Biochemist: The target is a bacterial protein with a peptidoglycan binding-like domain. Its sequence is: MSAYEHNSDKFGYLNLEDFEHVQKALSELGFDPGKIDGKDGPNTQKAVREFQASASIKIDGIVGPQTRQSLVEELDRRSQDEAAS

The starting antibody Fv is: VH: EVQLVESGGVVVQPGGSLRLSCAASGFTIGKHNMSWVRQAPGKGLEWVSLITIVLDKTYYADSVKGRFTISRDNSKNSLYLQMSSLRAEDTALYYCASTYYYFEDGELVLEEVWGKGTTVTVSS VL: DIQMTQSPSSLSASVGDRVTITCQASQVIEDRLNWYQQKPGKAPKLLIYDASILQTGVPSRFSGSGSGTDFTFTISSLQPEDIATYYCQQMFDLPRTFGPGTKVDIK

Co-folded model of the target and the binder:
């Protein structure tokens, strides 16, 4: 499983090397990307920057390794928190 | 009204423990990056700790690492700083602060809210 | 840890004067720098973030510039209510270190 894969009952399977799955992850985490279509439009840029701000990482709108890793870690955390409750 | 109110600052002996609280009103604390910042009497600002929105990651200044623990309780809309092994150099006014983001005209805007602080005095 | 310095440590100026404060980081921090105003007995107030972006409601006489390691904060025309200590803070890395502060007084 790559470093950017997530699989859980709550969120299903996501591979954040796929930009459409990045959009899906943002949406699941409450950062509305607009259309989940694999295209980096204005609403997706807004969502990426909001996520980056919330993660206290560089706010550049670029979905790089650090942003992908933070998304996967937050998906993992939220799926584990619900399972542990 | 958006507000942060710190409490729990007292006089405490060296080696002692103390928990500071910061109650938020007018906003949901879980949607903000939260920090503690302190200021010793007559001195400058010193960043102490941060808890992030994403991952609830916690970060500490080297001077407090291992002795202080930041946490928050979303059900009480409150931030905490658990302090232990207190030293004279921990004597300060402790502020909590929130960092909050919103979009305006396609740009991400950063705003901060600060409390008035609570005084911790470490003295024998 | 990224160390921040400020210059000068204090200054006195007349009402209407242009005031300039500098802040220097020990390593490149891009534009990730905040400026704060702290009036006596009050909590700090964020004036400028990302080196140059003015916070909502902050008077236009305040400005900031710079990137990399060298940053400048300017009050274009000093007013009596601007008596305060001004701090920079780098937001590039953890810990989020503050500069030592610059005390601004009126002559």
């Amino acid at each position: 499983m790559s470093a950017y894969e997530h699989n859980s009952d709550k969120f299903g399977y996501l591979n954040l090397e796929d930009f459409e799955h990045v959009q899906k992850a943002l949406s699941e985490l409450g950062f509305d990307p607009g259309k989940i279509d694999g295209k980096d439009g204005p609403n997706t840029q807004k969502a990426v920057r909001e996520f980056q701000a919330s993660a206290s990482i560089k706010i550049d709108g670029i979905v790089g390794p650090q942003t992908r890793q933070s998304l996967v870690e937050e998906l993992d955390r939220r799926s584990q928190d619900e399972a542990a409750s | 009204e958006v507000q942060l109110v710190e409490s729990g600052g007292v006089v405490v002996q060296p080696g002692g423990s103390l928990r500071l609280s910061c109650a938020a009103s007018g906003f949901t604390i879980g949607k903000h990056n939260m920090s503690w910042v302190r200021q010793a009497p007559g001195k400058g600002l010193e960043w102490v700790s941060l808890i992030t929105i994403v991952l609830d990651k916690t970060y500490y200044a080297d001077s407090v690492k291992g002795r202080f623990t930041i946490s928050r309780d979303n059900s009480k809309n409150s931030l905490y700083l658990q302090m232990s092994s207190l030293r004279a150099e921990d004597t300060a006014l402790y502020y909590c602060a929130s960092t909050y983001y919103y979009f305006e005209d396609g740009e991400l805007v950063l705003e901060e809210v600060w409390g008035k602080g609570t005084t911790v005095t470490v003295s024998s | 840890d990224i160390q921040m310095t400020q210059s000068p440590s204090s200054l006195s100026a007349s009402v209407g004067d242009r005031v300039t404060i500098t802040c220097q980081a020990s390593q490149v921090i891009e534009d990730r720098l905040n400026w704060y105003q702290q009036k006596p007995g009050k909590a700090p107030k964020l004036l400028i973030y990302d080196a140059s972006i003015l916070q909502t409601g902050v008077p236009s006489r305040f400005s900031g510039s710079g990137s990399g390691t060298d940053f400048t904060f300017t009050i274009s025309s000093l007013q009596p209510e601007d008596i305060a200590t001004y701090y920079c803070q780098q937001m590039f890395d953890l810990p989020r270190t503050f500069g030592p502060g610059t005390k601004v007084d009126i002559k």

What is the site like?

Structural biologist: It is mostly helical, with some loop residues. All structures and binding outcomes here are computed, not measured. Numbering is sequential along each chain; H: and L: mark the heavy and light chains, and target residues have no prefix.

Biochemist: What does phenylalanine in place of H:Tyr101, in CDR-H3, do?

Structural biologist: The starting design has no reliable pose, so the tyrosine's contacts are unknown. Predicted affinity is about the same. Removing the hydroxyl leaves the pose unsettled, and the start remains the baseline.

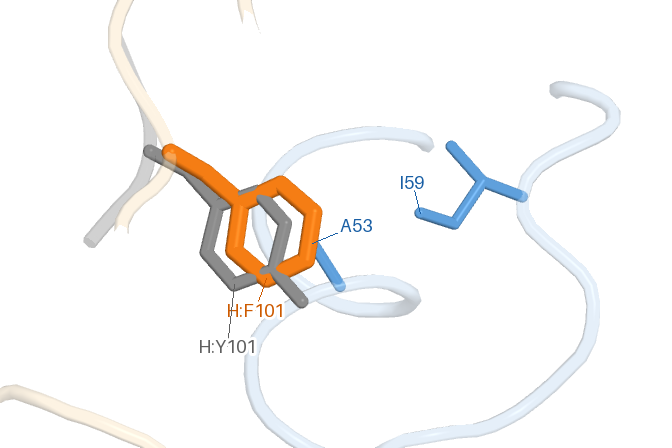
Phenylalanine in place of H:Tyr101 near Ala53 and Ile59, with old side chains gray, new ones orange and target residues blue. Dashes in these pictures mark polar contacts in a single prediction; some don't hold up in repeat predictions, and the text doesn't count them.

Biochemist: And leucine in place of H:Asp56, in CDR-H2, with phenylalanine in place of L:Leu94, in CDR-L3?

Structural biologist: Neither original residue can be placed reliably. Computed binding goes up, and both replacements enter the baseline. A pose emerges, with H:Leu56 against Arg77 and L:Phe94 grazing Ser56. Added nonpolar contact may help, but neither replacement can be credited alone.

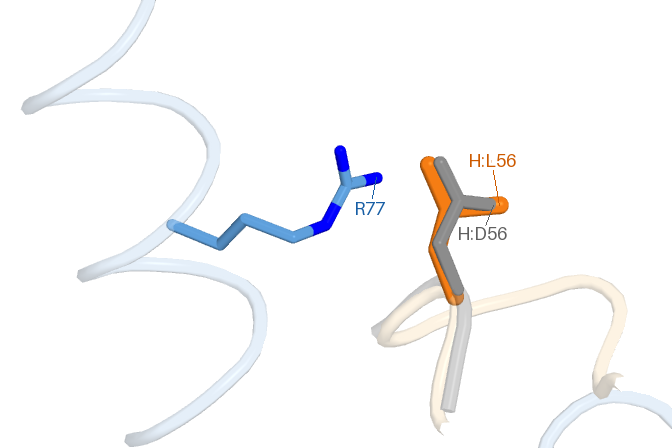
Leucine in place of H:Asp56, with Arg77.

Biochemist: What about valine in place of H:Ile53?

Structural biologist: This CDR-H2 isoleucine rests on Ser54, and their backbones share a hydrogen bond. Predicted affinity rises sharply, so valine is carried forward. It makes the same contacts, which leaves the gain unexplained; perhaps the smaller side chain seats the loop better.

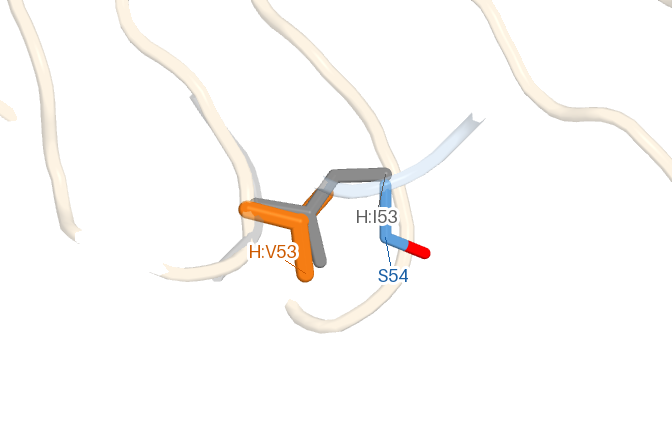
Valine in place of H:Ile53, with Ser54.

Biochemist: Lysine in place of L:Arg96?

Structural biologist: The arginine, in CDR-L3, hydrogen-bonds to Ser56. Computed binding hardly moves, and the baseline stands. Lysine makes no lasting target contact, suggesting that this bond is dispensable.

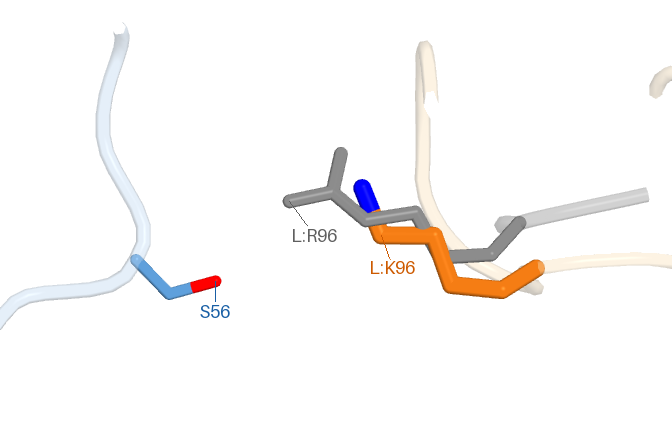
Lysine in place of L:Arg96, with Ser56.

Biochemist: How does valine in place of H:Leu50 fare?

Structural biologist: That CDR-H2 leucine only brushes Ser56. The variant underperforms badly in silico. Valine loses touch with the target, and H:Thr52 comes off Ala55, so the leucine may support the neighbouring loop.

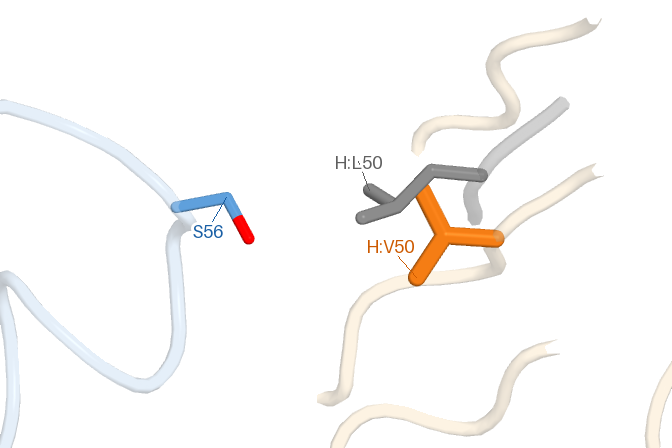
Valine in place of H:Leu50, with Ser56.

Biochemist: And valine in place of H:Phe103, in CDR-H3?

Structural biologist: The ring lies against Lys46. Predicted affinity increases, and valine joins the baseline. It packs against Lys46 and Arg49, with backbone hydrogen bonds to Lys46 and Glu50. The H:Gly106 backbone now bonds to Arg49. At Ser56, H:Asn33 gains a hydrogen bond and L:Phe94 packs closer, while L:Arg96 lets go. Less bulk probably lets the loop's backbone approach the helix.

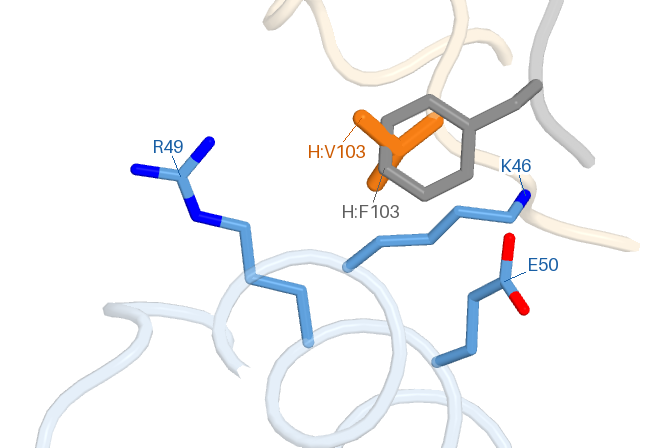
Valine in place of H:Phe103, with Lys46, Arg49 and Glu50.

Biochemist: What of tryptophan in place of H:Leu55, together with alanine in place of H:Leu56?

Structural biologist: In CDR-H2, H:Leu55 packs against Ser70, Glu73 and Glu74, with a backbone hydrogen bond to Glu74, while H:Leu56 covers Arg77. Computed binding goes down steeply, and no dependable pose remains. Tryptophan could crowd the helix, or alanine could leave a gap; this trial cannot separate them.

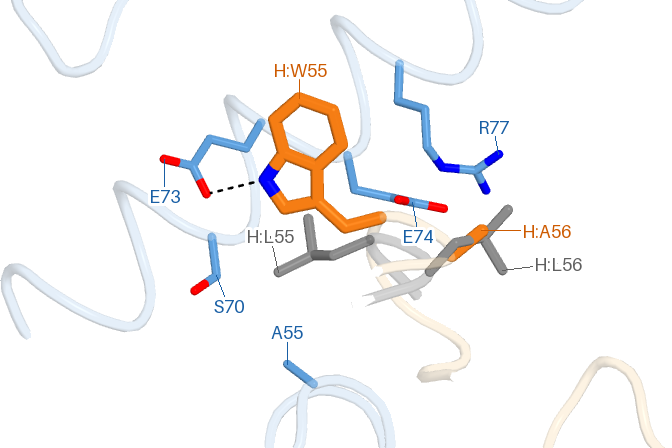
Tryptophan in place of H:Leu55 and alanine in place of H:Leu56, with Ser70, Glu73, Glu74 and Arg77.

Biochemist: Glutamate in place of H:Lys31, with lysine in place of H:Val54?

Structural biologist: H:Lys31, in CDR-H1, has no steady target partner. H:Val54, in CDR-H2, nestles among Phe31, Phe51, Ser54, Ala55 and Glu74, and bonds backbone to backbone with Ser54. Predicted affinity falls heavily. The pose shifts: H:Lys54 keeps only Phe31, H:Val53 loses its backbone bond, and H:Leu55 slides from Ser70 onto Phe31, Ser54 and Ala55. H:Glu31 finds no partner. A charge in a largely nonpolar pocket is the likelier cause, though it is not isolated.

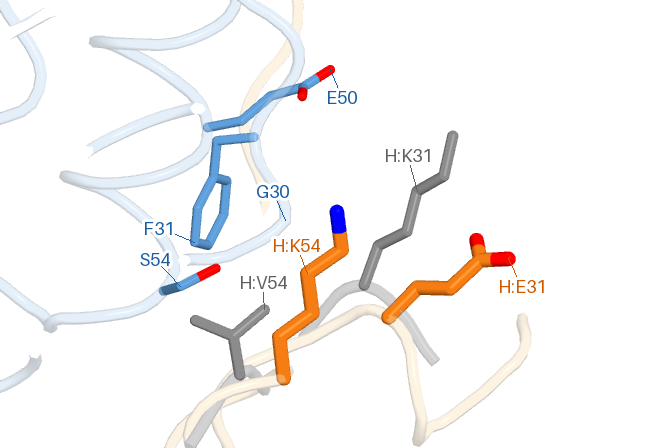
Lysine in place of H:Val54 and glutamate in place of H:Lys31, with the old binder laid onto the new pose near Gly30, Phe31, Glu50 and Ser54.

Biochemist: What happens with histidine in place of H:Leu55?

Structural biologist: The leucine lies along Ser70, Glu73 and Glu74. Predicted affinity decreases greatly. Histidine keeps those contacts and adds hydrogen bonds to Ser70, but H:Asn33 and L:Phe94 release Ser56 as L:Arg96 returns to it. The polar ring may fit only by displacing the binder slightly.

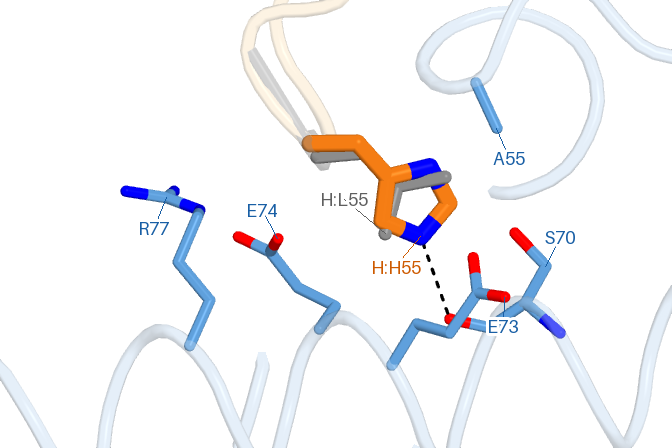
Histidine in place of H:Leu55, with Ser70, Glu73 and Glu74.

Biochemist: And glutamate in place of H:Leu56?

Structural biologist: This leucine leans on Arg77. Computed binding goes down a long way. Glutamate scarcely reaches the arginine and forms no salt bridge, while H:Val103 and H:Asn33 lose hydrogen bonds. Packing on arginine apparently serves better here than offering it an opposite charge.

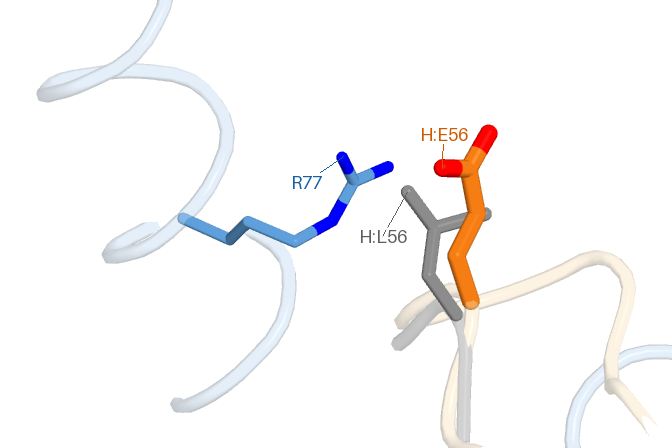
Glutamate in place of H:Leu56, with Arg77.

Biochemist: How about arginine in place of H:Asn33?

Structural biologist: From CDR-H1, the asparagine hydrogen-bonds to Ser56 and the backbone of Ala53. The variant underperforms severely in silico. Its pose becomes uncertain, plausibly because a long, charged side chain has no room there.

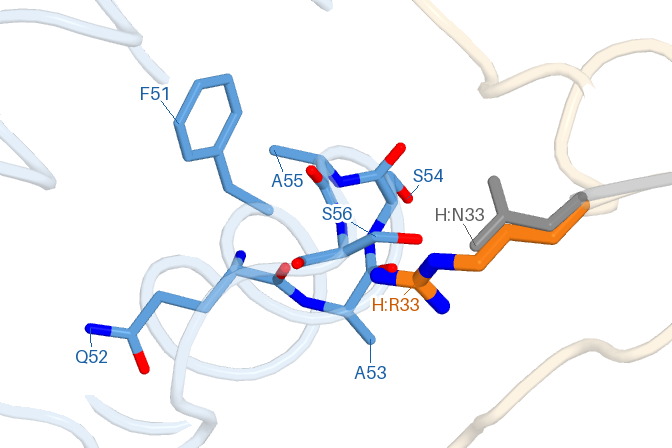
Arginine in place of H:Asn33, laid onto the earlier design's pose near Ala53, Ser54 and Ser56.

Biochemist: Lysine in place of H:Leu55?

Structural biologist: Two of the leucine's neighbours, Glu73 and Glu74, are acidic. Predicted affinity falls sharply. Lysine forms a salt bridge with Glu73 and a hydrogen bond to Ser70, but H:Lys57 loses its own bridge to Glu73. Packing on Glu74 goes, as does the contact between H:Val54 and Phe31. The new bridge seems merely to replace an existing one, at a cost in packing.

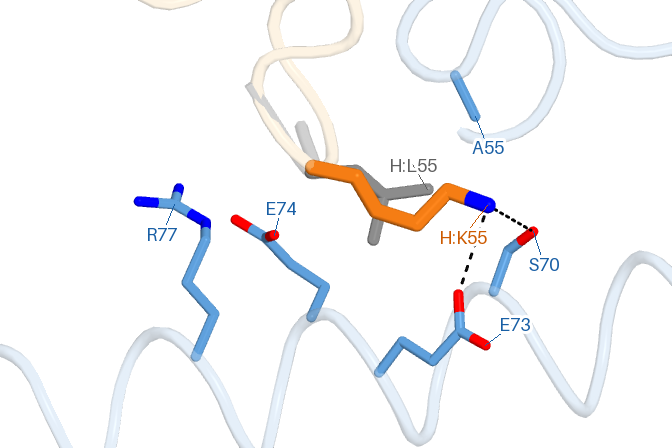
Lysine in place of H:Leu55, with Ser70, Glu73 and Glu74.

Biochemist: What about phenylalanine in place of H:Leu55?

Structural biologist: The leucine offers that same helix a branched, nonpolar surface. There is a large decrease in predicted affinity, and the binder cannot be placed with confidence. A rigid aromatic ring is probably too bulky.

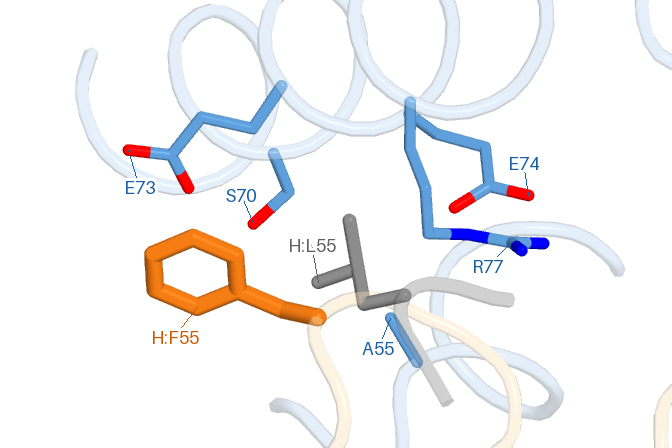
Phenylalanine in place of H:Leu55, with Ser70, Glu73 and Glu74.

Biochemist: And isoleucine in place of H:Leu55?

Structural biologist: Here an isomer takes leucine's place against Ser70, Glu73 and Glu74. Computed binding goes down, though less than with the other replacements there. Isoleucine keeps the local contacts, but the H:Lys57 salt bridge is lost, and H:Asn33 and L:Phe94 leave Ser56 to L:Arg96. Even the branch position appears to matter.

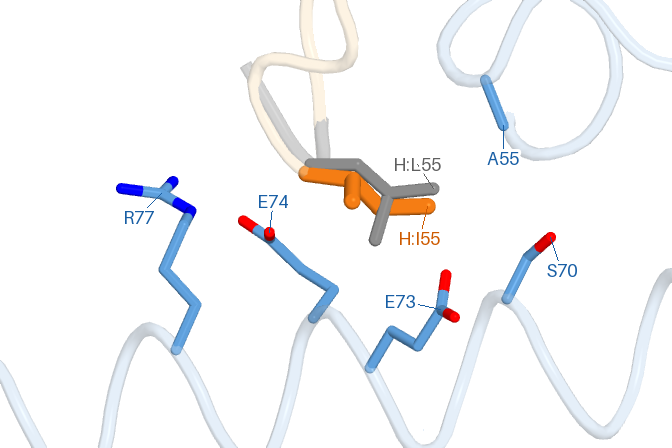
Isoleucine in place of H:Leu55, with Ser70, Glu73 and Glu74.

Biochemist: What does leucine in place of H:Asn33 do?

Structural biologist: The asparagine has its hydrogen bonds to Ala53 and Ser56. The variant outperforms the baseline in silico and succeeds it. Leucine touches Ala53, Ser54 and Ser56 only lightly, so contacts do not explain the gain. A nonpolar residue of similar size may cost less to shield from water.

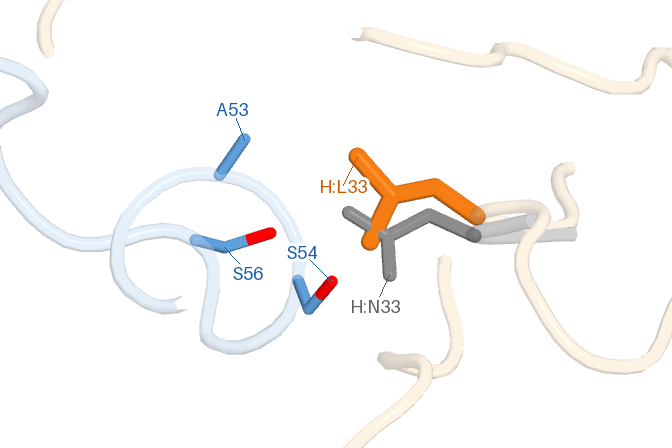
Leucine in place of H:Asn33, with Ala53, Ser54 and Ser56.

Biochemist: And glutamate in place of H:Val103?

Structural biologist: The valine packs against Lys46 and Arg49, its backbone bonding to Lys46 and Glu50. Predicted affinity decreases steeply. Glutamate keeps the packing and gains a salt bridge with Arg49, but those backbone bonds vanish, along with the one from H:Gly106, and L:Phe94 loses its packing on Ser56. One bridge seemingly cannot repay a closely seated loop.

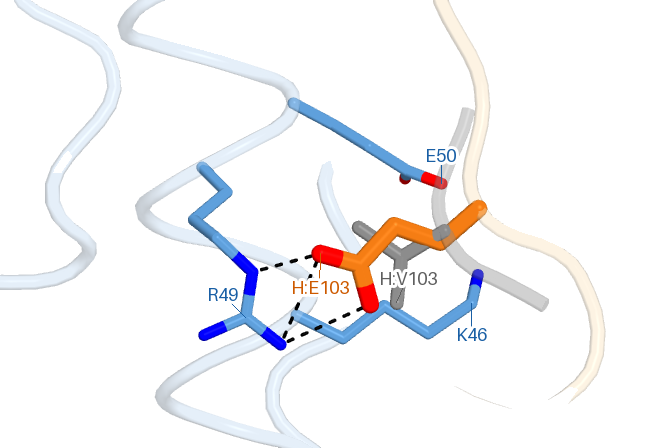
Glutamate in place of H:Val103, with Lys46, Arg49 and Glu50.

Biochemist: Which design is best overall?

Structural biologist: The baseline carrying H:Leu33, H:Val53, H:Leu56, H:Val103 and L:Phe94. It has a confident modelled interface and far outperforms the start in silico. Its sequence is: VH: EVQLVESGGVVVQPGGSLRLSCAASGFTIGKHLMSWVRQAPGKGLEWVSLITVVLLKTYYADSVKGRFTISRDNSKNSLYLQMSSLRAEDTALYYCASTYYYVEDGELVLEEVWGKGTTVTVSS VL: DIQMTQSPSSLSASVGDRVTITCQASQVIEDRLNWYQQKPGKAPKLLIYDASILQTGVPSRFSGSGSGTDFTFTISSLQPEDIATYYCQQMFDFPRTFGPGTKVDIK

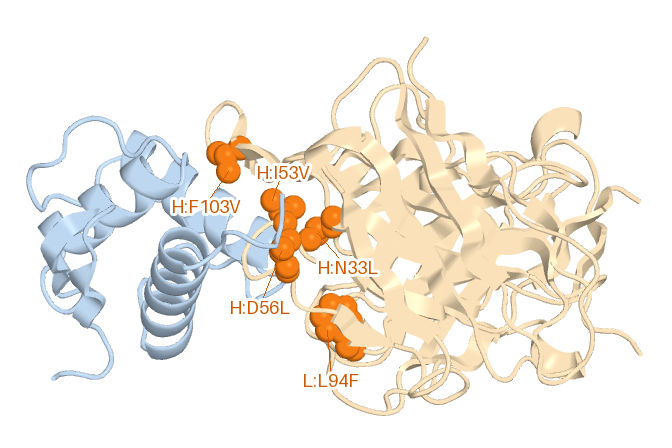
The final complex, with the target pale blue, the binder pale orange and side chains that differ from the start as orange spheres.

Biochemist: So what does this target want from a binder?

Structural biologist: The predictions favor modest aliphatic side chains and close backbone contact. CDR-H2 carries much of the interface: H:Val53 and H:Val54 bond to the backbone of Ser54, H:Val54 reaches Phe31 and Phe51, H:Leu55 fits against Ser70, Glu73 and Glu74, and H:Leu56 covers Arg77. They also favor H:Leu50 and H:Leu33 nearby, and a compact H:Val103 that brings CDR-H3 against Lys46, Arg49 and Glu50.

H:Tyr101 and H:Leu108 pack on Ile59, and L:Phe94 on Ser56. Salt bridges join H:Lys57 to Glu73 and L:Glu30 to Lys58, though neither binder residue is varied.

The predictions disfavor shortening H:Leu50, changing the shape of H:Leu55, and putting a charge in place of H:Leu33, H:Leu55, H:Leu56, H:Val103 or probably H:Val54, even when an opposite charge lies close by on the target.